Designing a minibinder against a Streptomyces SDR family oxidoreductase

The target is an SDR family NAD(P)-dependent oxidoreductase from Streptomyces.

Target sequence: MERFEGQTVVVTGGSGGMGSSHVRGYHAEGANVVIAGRDDDAGRDLAARLGQRALSVHLDVTSEDDWAALVREVEGHFGPITILVNNAGIQNPAAPIEHTELRTWEHTFGVNVTGQFLGIRAVAPSMRRGGGGSIVNVASTMAHVGTAFYAPYTASKWAVRGLTKTAALELGRDNIRVNSIHPGVVSTR

Starting binder sequence: MIEIIVLLNNPDGNPRAYDNIKLLVKSIIREETGMDDVEIDLSGPIVTIEVDTETGEIRFIPH

All structures and binding outcomes here are computed predictions, not measurements.

What happens when L goes to A at position 24, in the binder's helix?

Prediction: The mutant ranks worse than the starting design, which remains the running best. Leucine sits among the target's H22, Y26, V85, V136 and I181, whereas alanine only grazes H22, Y26 and I181. The short side chain probably leaves a largely hydrophobic pocket underfilled.

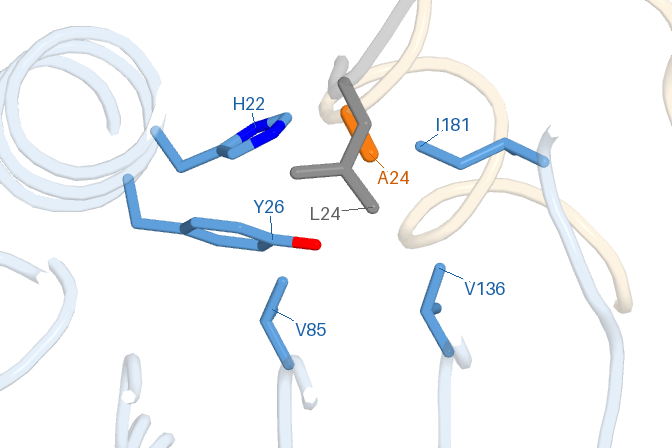
L to A at position 24 beside target H22, Y26, V85, V136 and I181, with the old side chain gray, the new one orange and target residues blue. Throughout, dashed lines are the polar contacts of just the one model drawn; only those that persist from model to model count as bonds in the text.

How does I to L at position 5, in the binder's first strand, fare?

Prediction: It ranks worse and is dropped. Leucine keeps the backbone hydrogen bond to target H182 and the packing against H144 and H182, but loses T141. Isoleucine branches next to the backbone, a shape that favors strands and may fit better here.

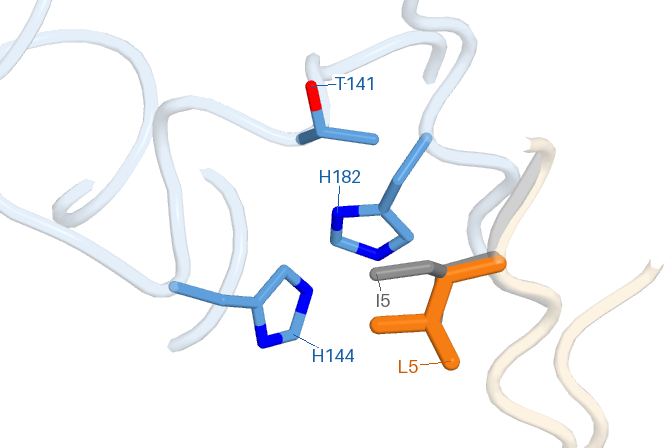
I to L at position 5, with target T141, H144 and H182.

What about R to L at helix position 30?

Prediction: The ranking hardly moves, so arginine stays. Neither side chain makes lasting contact with the target, which may explain the indifference.

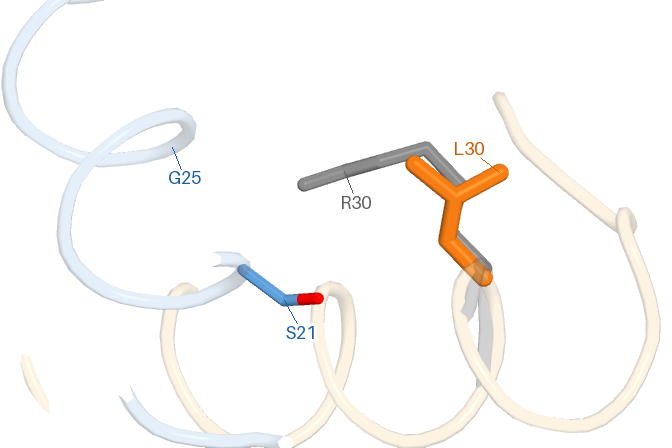
R to L at position 30, with target S21 and G25.

What comes of pairing L to V at strand position 7 with R to F at helix position 16?

Prediction: This mutant ranks better and becomes the running best. Valine gives up target H144 but keeps its packing on H182 and its backbone bond to S180. At position 16, arginine only brushes the target's like-charged R3, while phenylalanine lies against F4, Q7 and I83. The aromatic packing and valine's preference for strands are both plausible contributors.

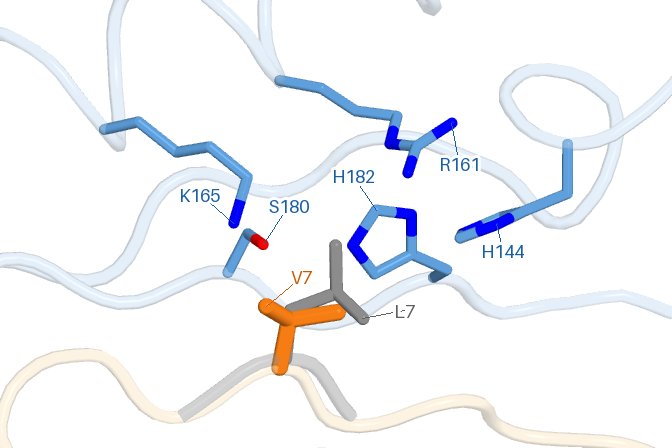
L to V at position 7, with target H144, R161, K165, S180 and H182.

How do I to L at position 2 and E to R at position 3, both in the first strand, affect the design?

Prediction: Together they rank better, and both are carried forward. Their own contacts do not explain why: position 2 still grazes target G184, and position 3 still touches T141 and V186 and bonds to G184 through the backbone. Elsewhere, binder N10 and D12 gain backbone hydrogen bonds to target R177, while some packing is lost, including that of binder I5 on T141.

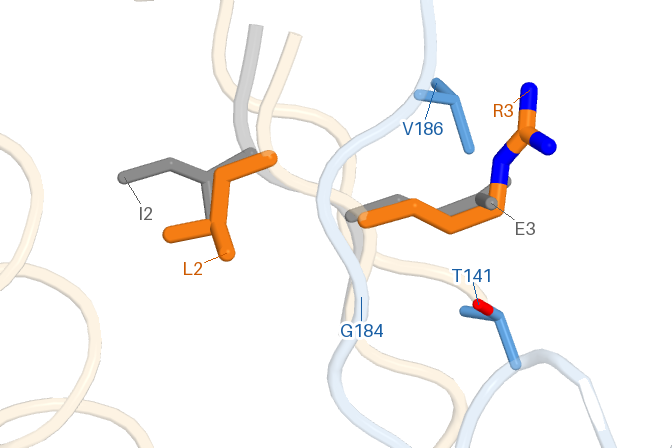
E to R at position 3 and I to L at position 2, with target T141, G184 and V186.

What if V goes to A at strand position 7 and N to R at helix position 20?

Prediction: The mutant ranks far worse, and neither substitution is kept. Alanine holds the backbone bond to target S180 but no longer packs on H182. Arginine trades asparagine's side-chain hydrogen bonds to Y26 and S134 for packing on F4, I83 and S134 and a backbone bond to Y26. A bulky charge in this rather nonpolar spot may be costly, as may the smaller strand residue.

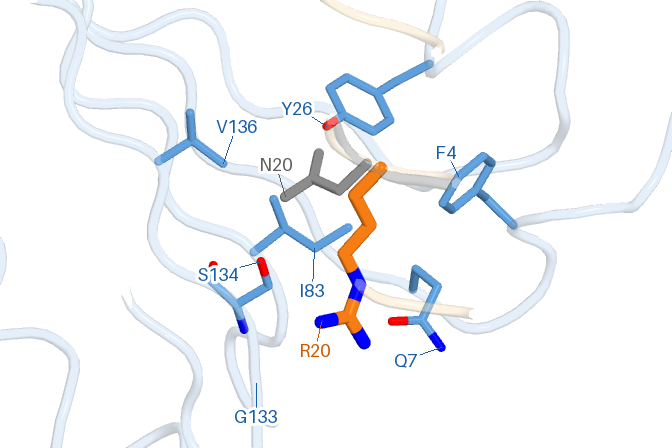
N to R at position 20, with target F4, Q7, Y26, I83, G133, S134 and V136.

Where do I to V at strand position 5 and E to D at helix position 32 leave the design?

Prediction: They rank level with the running best, which stands. Valine, nonpolar and branched like isoleucine, preserves the contacts with target H144 and H182. The shorter aspartate leaves M18 and only skims V185, suggesting that glutamate's contact matters little.

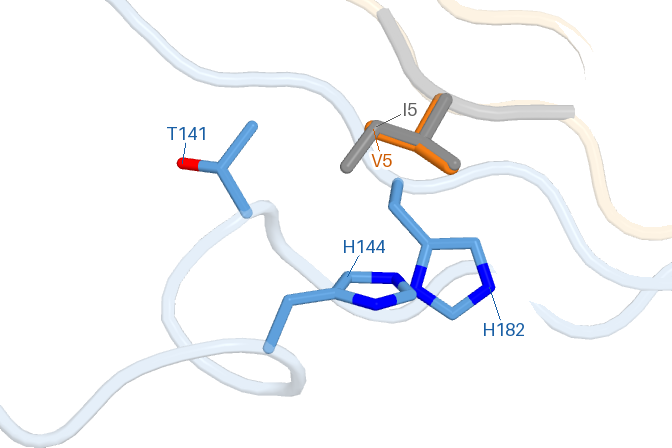
I to V at position 5, with target T141, H144 and H182.

What follows from F to S at position 16 with D to Q at position 19, both in the helix?

Prediction: The ranking is about the same, and the pair is set aside. Serine loses the packing on target F4 and Q7, and glutamine loses the salt bridge to target R3. A new salt bridge from binder E54 to target R189 might compensate, but the result cautions against crediting F16 alone for the earlier gain.

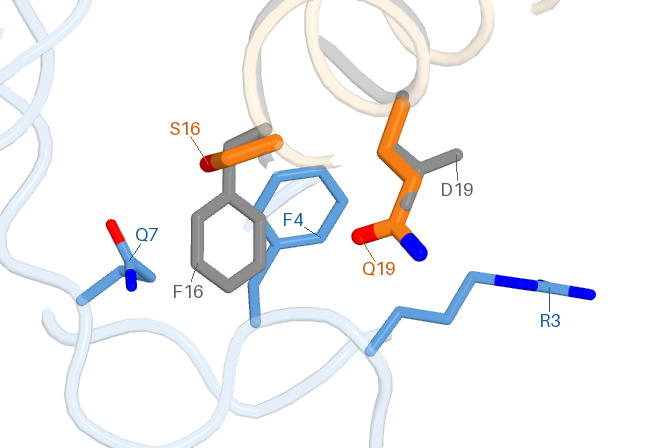
D to Q at position 19 and F to S at position 16, with target R3, F4 and Q7.

How does the binder respond to I to T at strand position 5 plus I to E at helix position 28?

Prediction: It ranks worse, so both isoleucines remain. Threonine retains the backbone bond to target H182 but stops packing on H144 and H182. Glutamate still reaches M18, H22 and P183, but brings a charge to a mostly nonpolar surface. Either increase in polarity could be responsible.

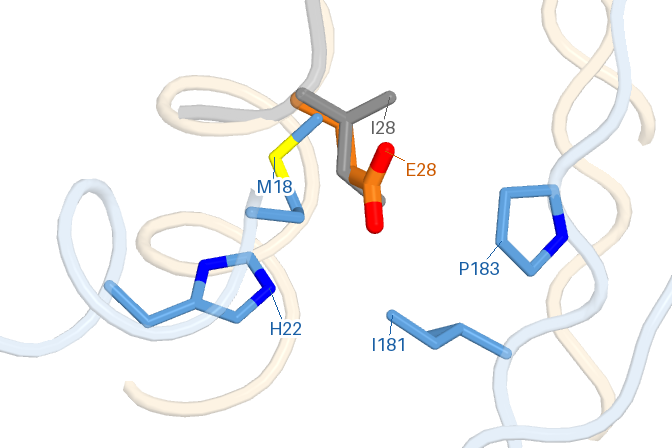
I to E at position 28, with target M18, H22, I181 and P183.

What does L to F at helix position 24 do?

Prediction: Phenylalanine ranks worse and is not adopted. The ring keeps target H22, V85, V136 and I181 and reaches V138, but loses Y26, and neighboring binder L23 comes away from G25. With alanine also ranking worse, the pocket appears to prefer leucine's size and shape.

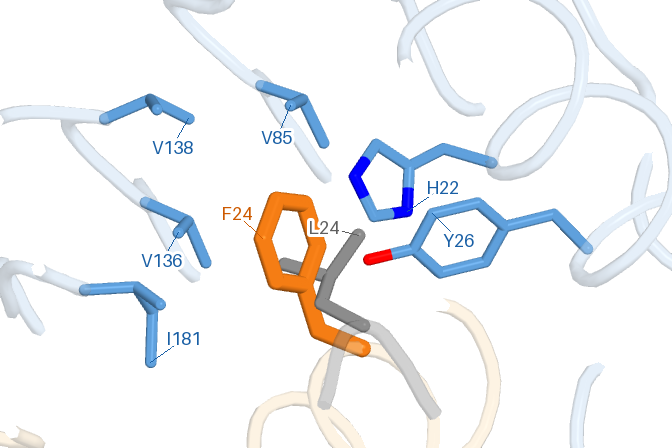
L to F at position 24, with target H22, Y26, V85, V136, V138 and I181.

How does D to E at loop position 12 compare?

Prediction: It ranks much the same, and aspartate is retained. Both residues bond to target R177 through their backbone, which need not depend on side-chain length.

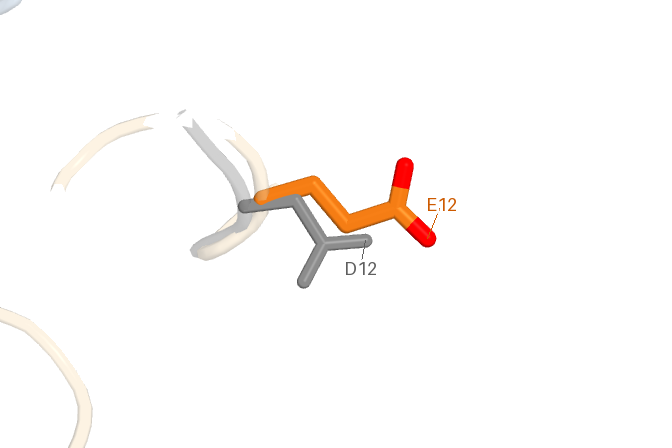
D to E at position 12, with no target residue close enough to be drawn.

And N to V at helix position 20?

Prediction: This mutant ranks better and takes over as the running best. Asparagine's side-chain hydrogen bonds to target Y26 and S134 disappear, while valine packs on I83 and S134 and bonds to Y26 through its backbone. A compact nonpolar group is probably cheaper to bury here than an amide. Binder D12 also gains a salt bridge to target R177.

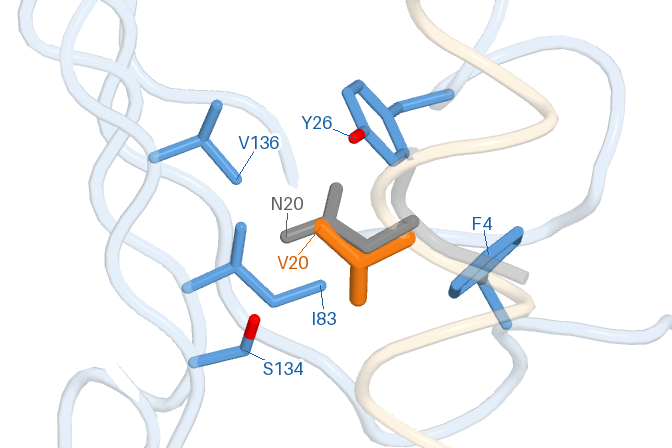
N to V at position 20, with target F4, Y26, I83, S134 and V136.

What is the effect of N to D at loop position 14?

Prediction: There is no appreciable change in rank, so asparagine stays. Both side chains rest against target R177, and the added negative charge forms no salt bridge with it.

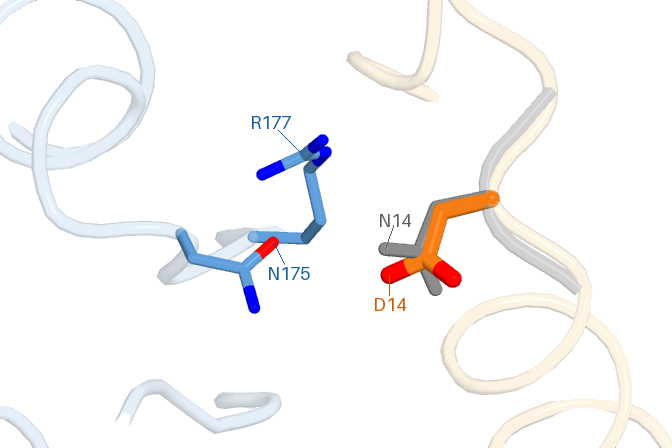
N to D at position 14, with target N175 and R177.

What about N to Q at loop position 9 alongside E to Y at helix position 32?

Prediction: The pair ranks about even and is left behind. Glutamine loses asparagine's hydrogen bonds to target K165 and the V178 backbone, but packs on K165 and A168 and keeps the backbone bond to N179. Tyrosine adds V185 to the contact with M18. These changes may offset each other, or each may be minor.

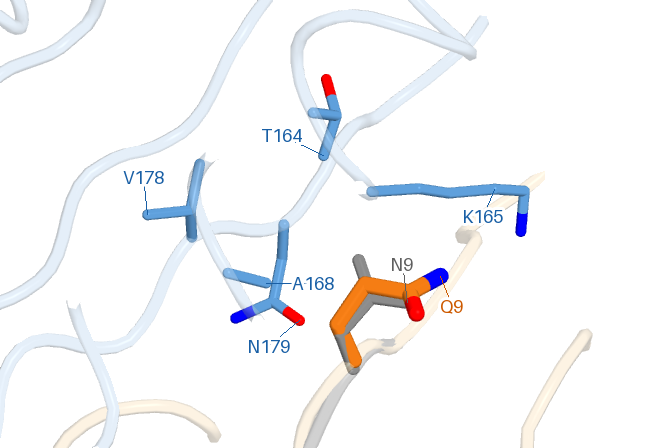
N to Q at position 9, with target T164, K165, A168, V178 and N179.

How does N to D at loop position 9 fare with E to V at helix position 31?

Prediction: The mutant ranks alongside the running best without replacing it. Aspartate forms a salt bridge with target K165 and keeps the backbone bond to N179, but loses A168 and V178. Valine still touches M18 but gives up the hydrogen bond to S21. The new charge pair brings no net gain in this combination.

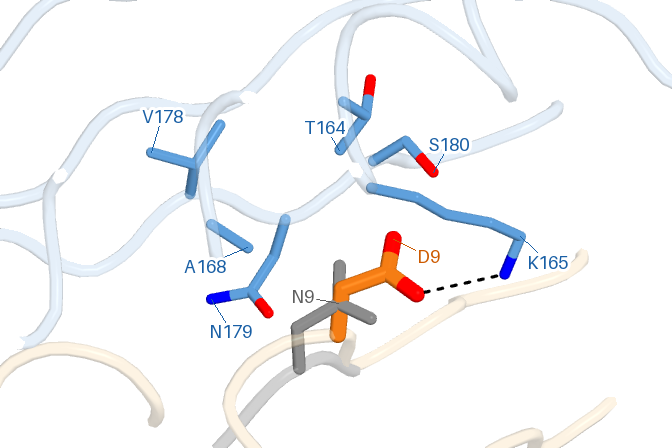
N to D at position 9, with target T164, K165, A168, V178, N179 and S180.

What happens with R to K at strand position 3?

Prediction: The rank is essentially unchanged, and arginine is kept. Lysine carries the same charge, packs on the same target T141 and V186, and maintains the backbone bond to G184.

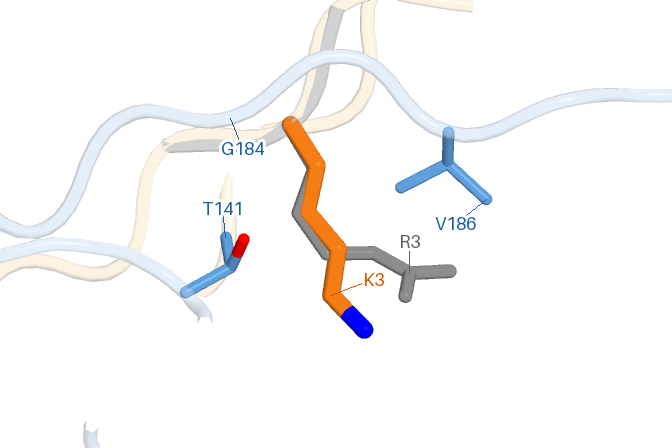
R to K at position 3, with target T141, G184 and V186.

And with R to L at that position?

Prediction: Leucine also ranks about the same and is not taken up. It repeats arginine's contacts without any charge, so a positive charge seems unnecessary. The earlier gain may instead reflect removing glutamate or changing position 2.

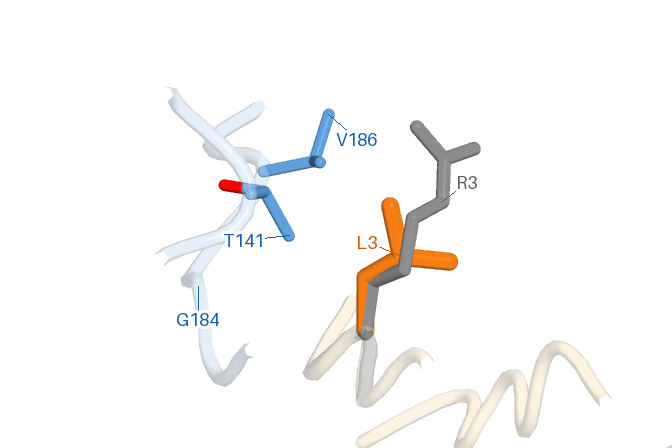
R to L at position 3, with target T141, G184 and V186.

The overall best design carries I to L at position 2, E to R at 3, L to V at 7, R to F at 16 and N to V at 20. It ranks far better than the start, and its interface is predicted with confidence.

Final binder sequence: MLRIIVVLNNPDGNPFAYDVIKLLVKSIIREETGMDDVEIDLSGPIVTIEVDTETGEIRFIPH

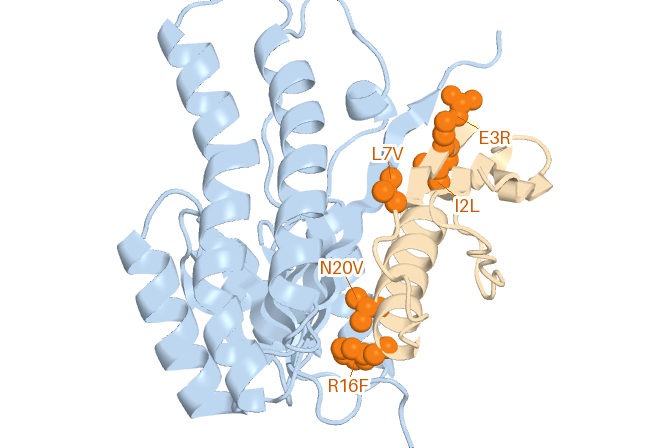
The final complex, with the target pale blue, the binder pale orange and side chains that differ from the start as orange spheres.

Against this target, the predictions favor a strand whose backbone pairs with target V186, G184, H182 and S180 through binder positions 1, 3, 5 and 7. Position 5 suits isoleucine or valine, the best design has valine at 7, and position 3 accepts arginine, lysine or leucine.

Beside the strand, they favor a helix with a nonpolar face: leucine at 24 in the pocket around target V85, V136 and I181, compact valine at 20 against I83 and S134, and probably isoleucine at 28 against M18, H22 and P183. Positions 9, 12, 14, 16, 19 and 30 to 32 appear more forgiving.

The predictions argue against alanine or phenylalanine at 24 and leucine at 5. On evidence from paired substitutions only, they also discourage a charge at 20 or 28, threonine at 5 and alanine at 7.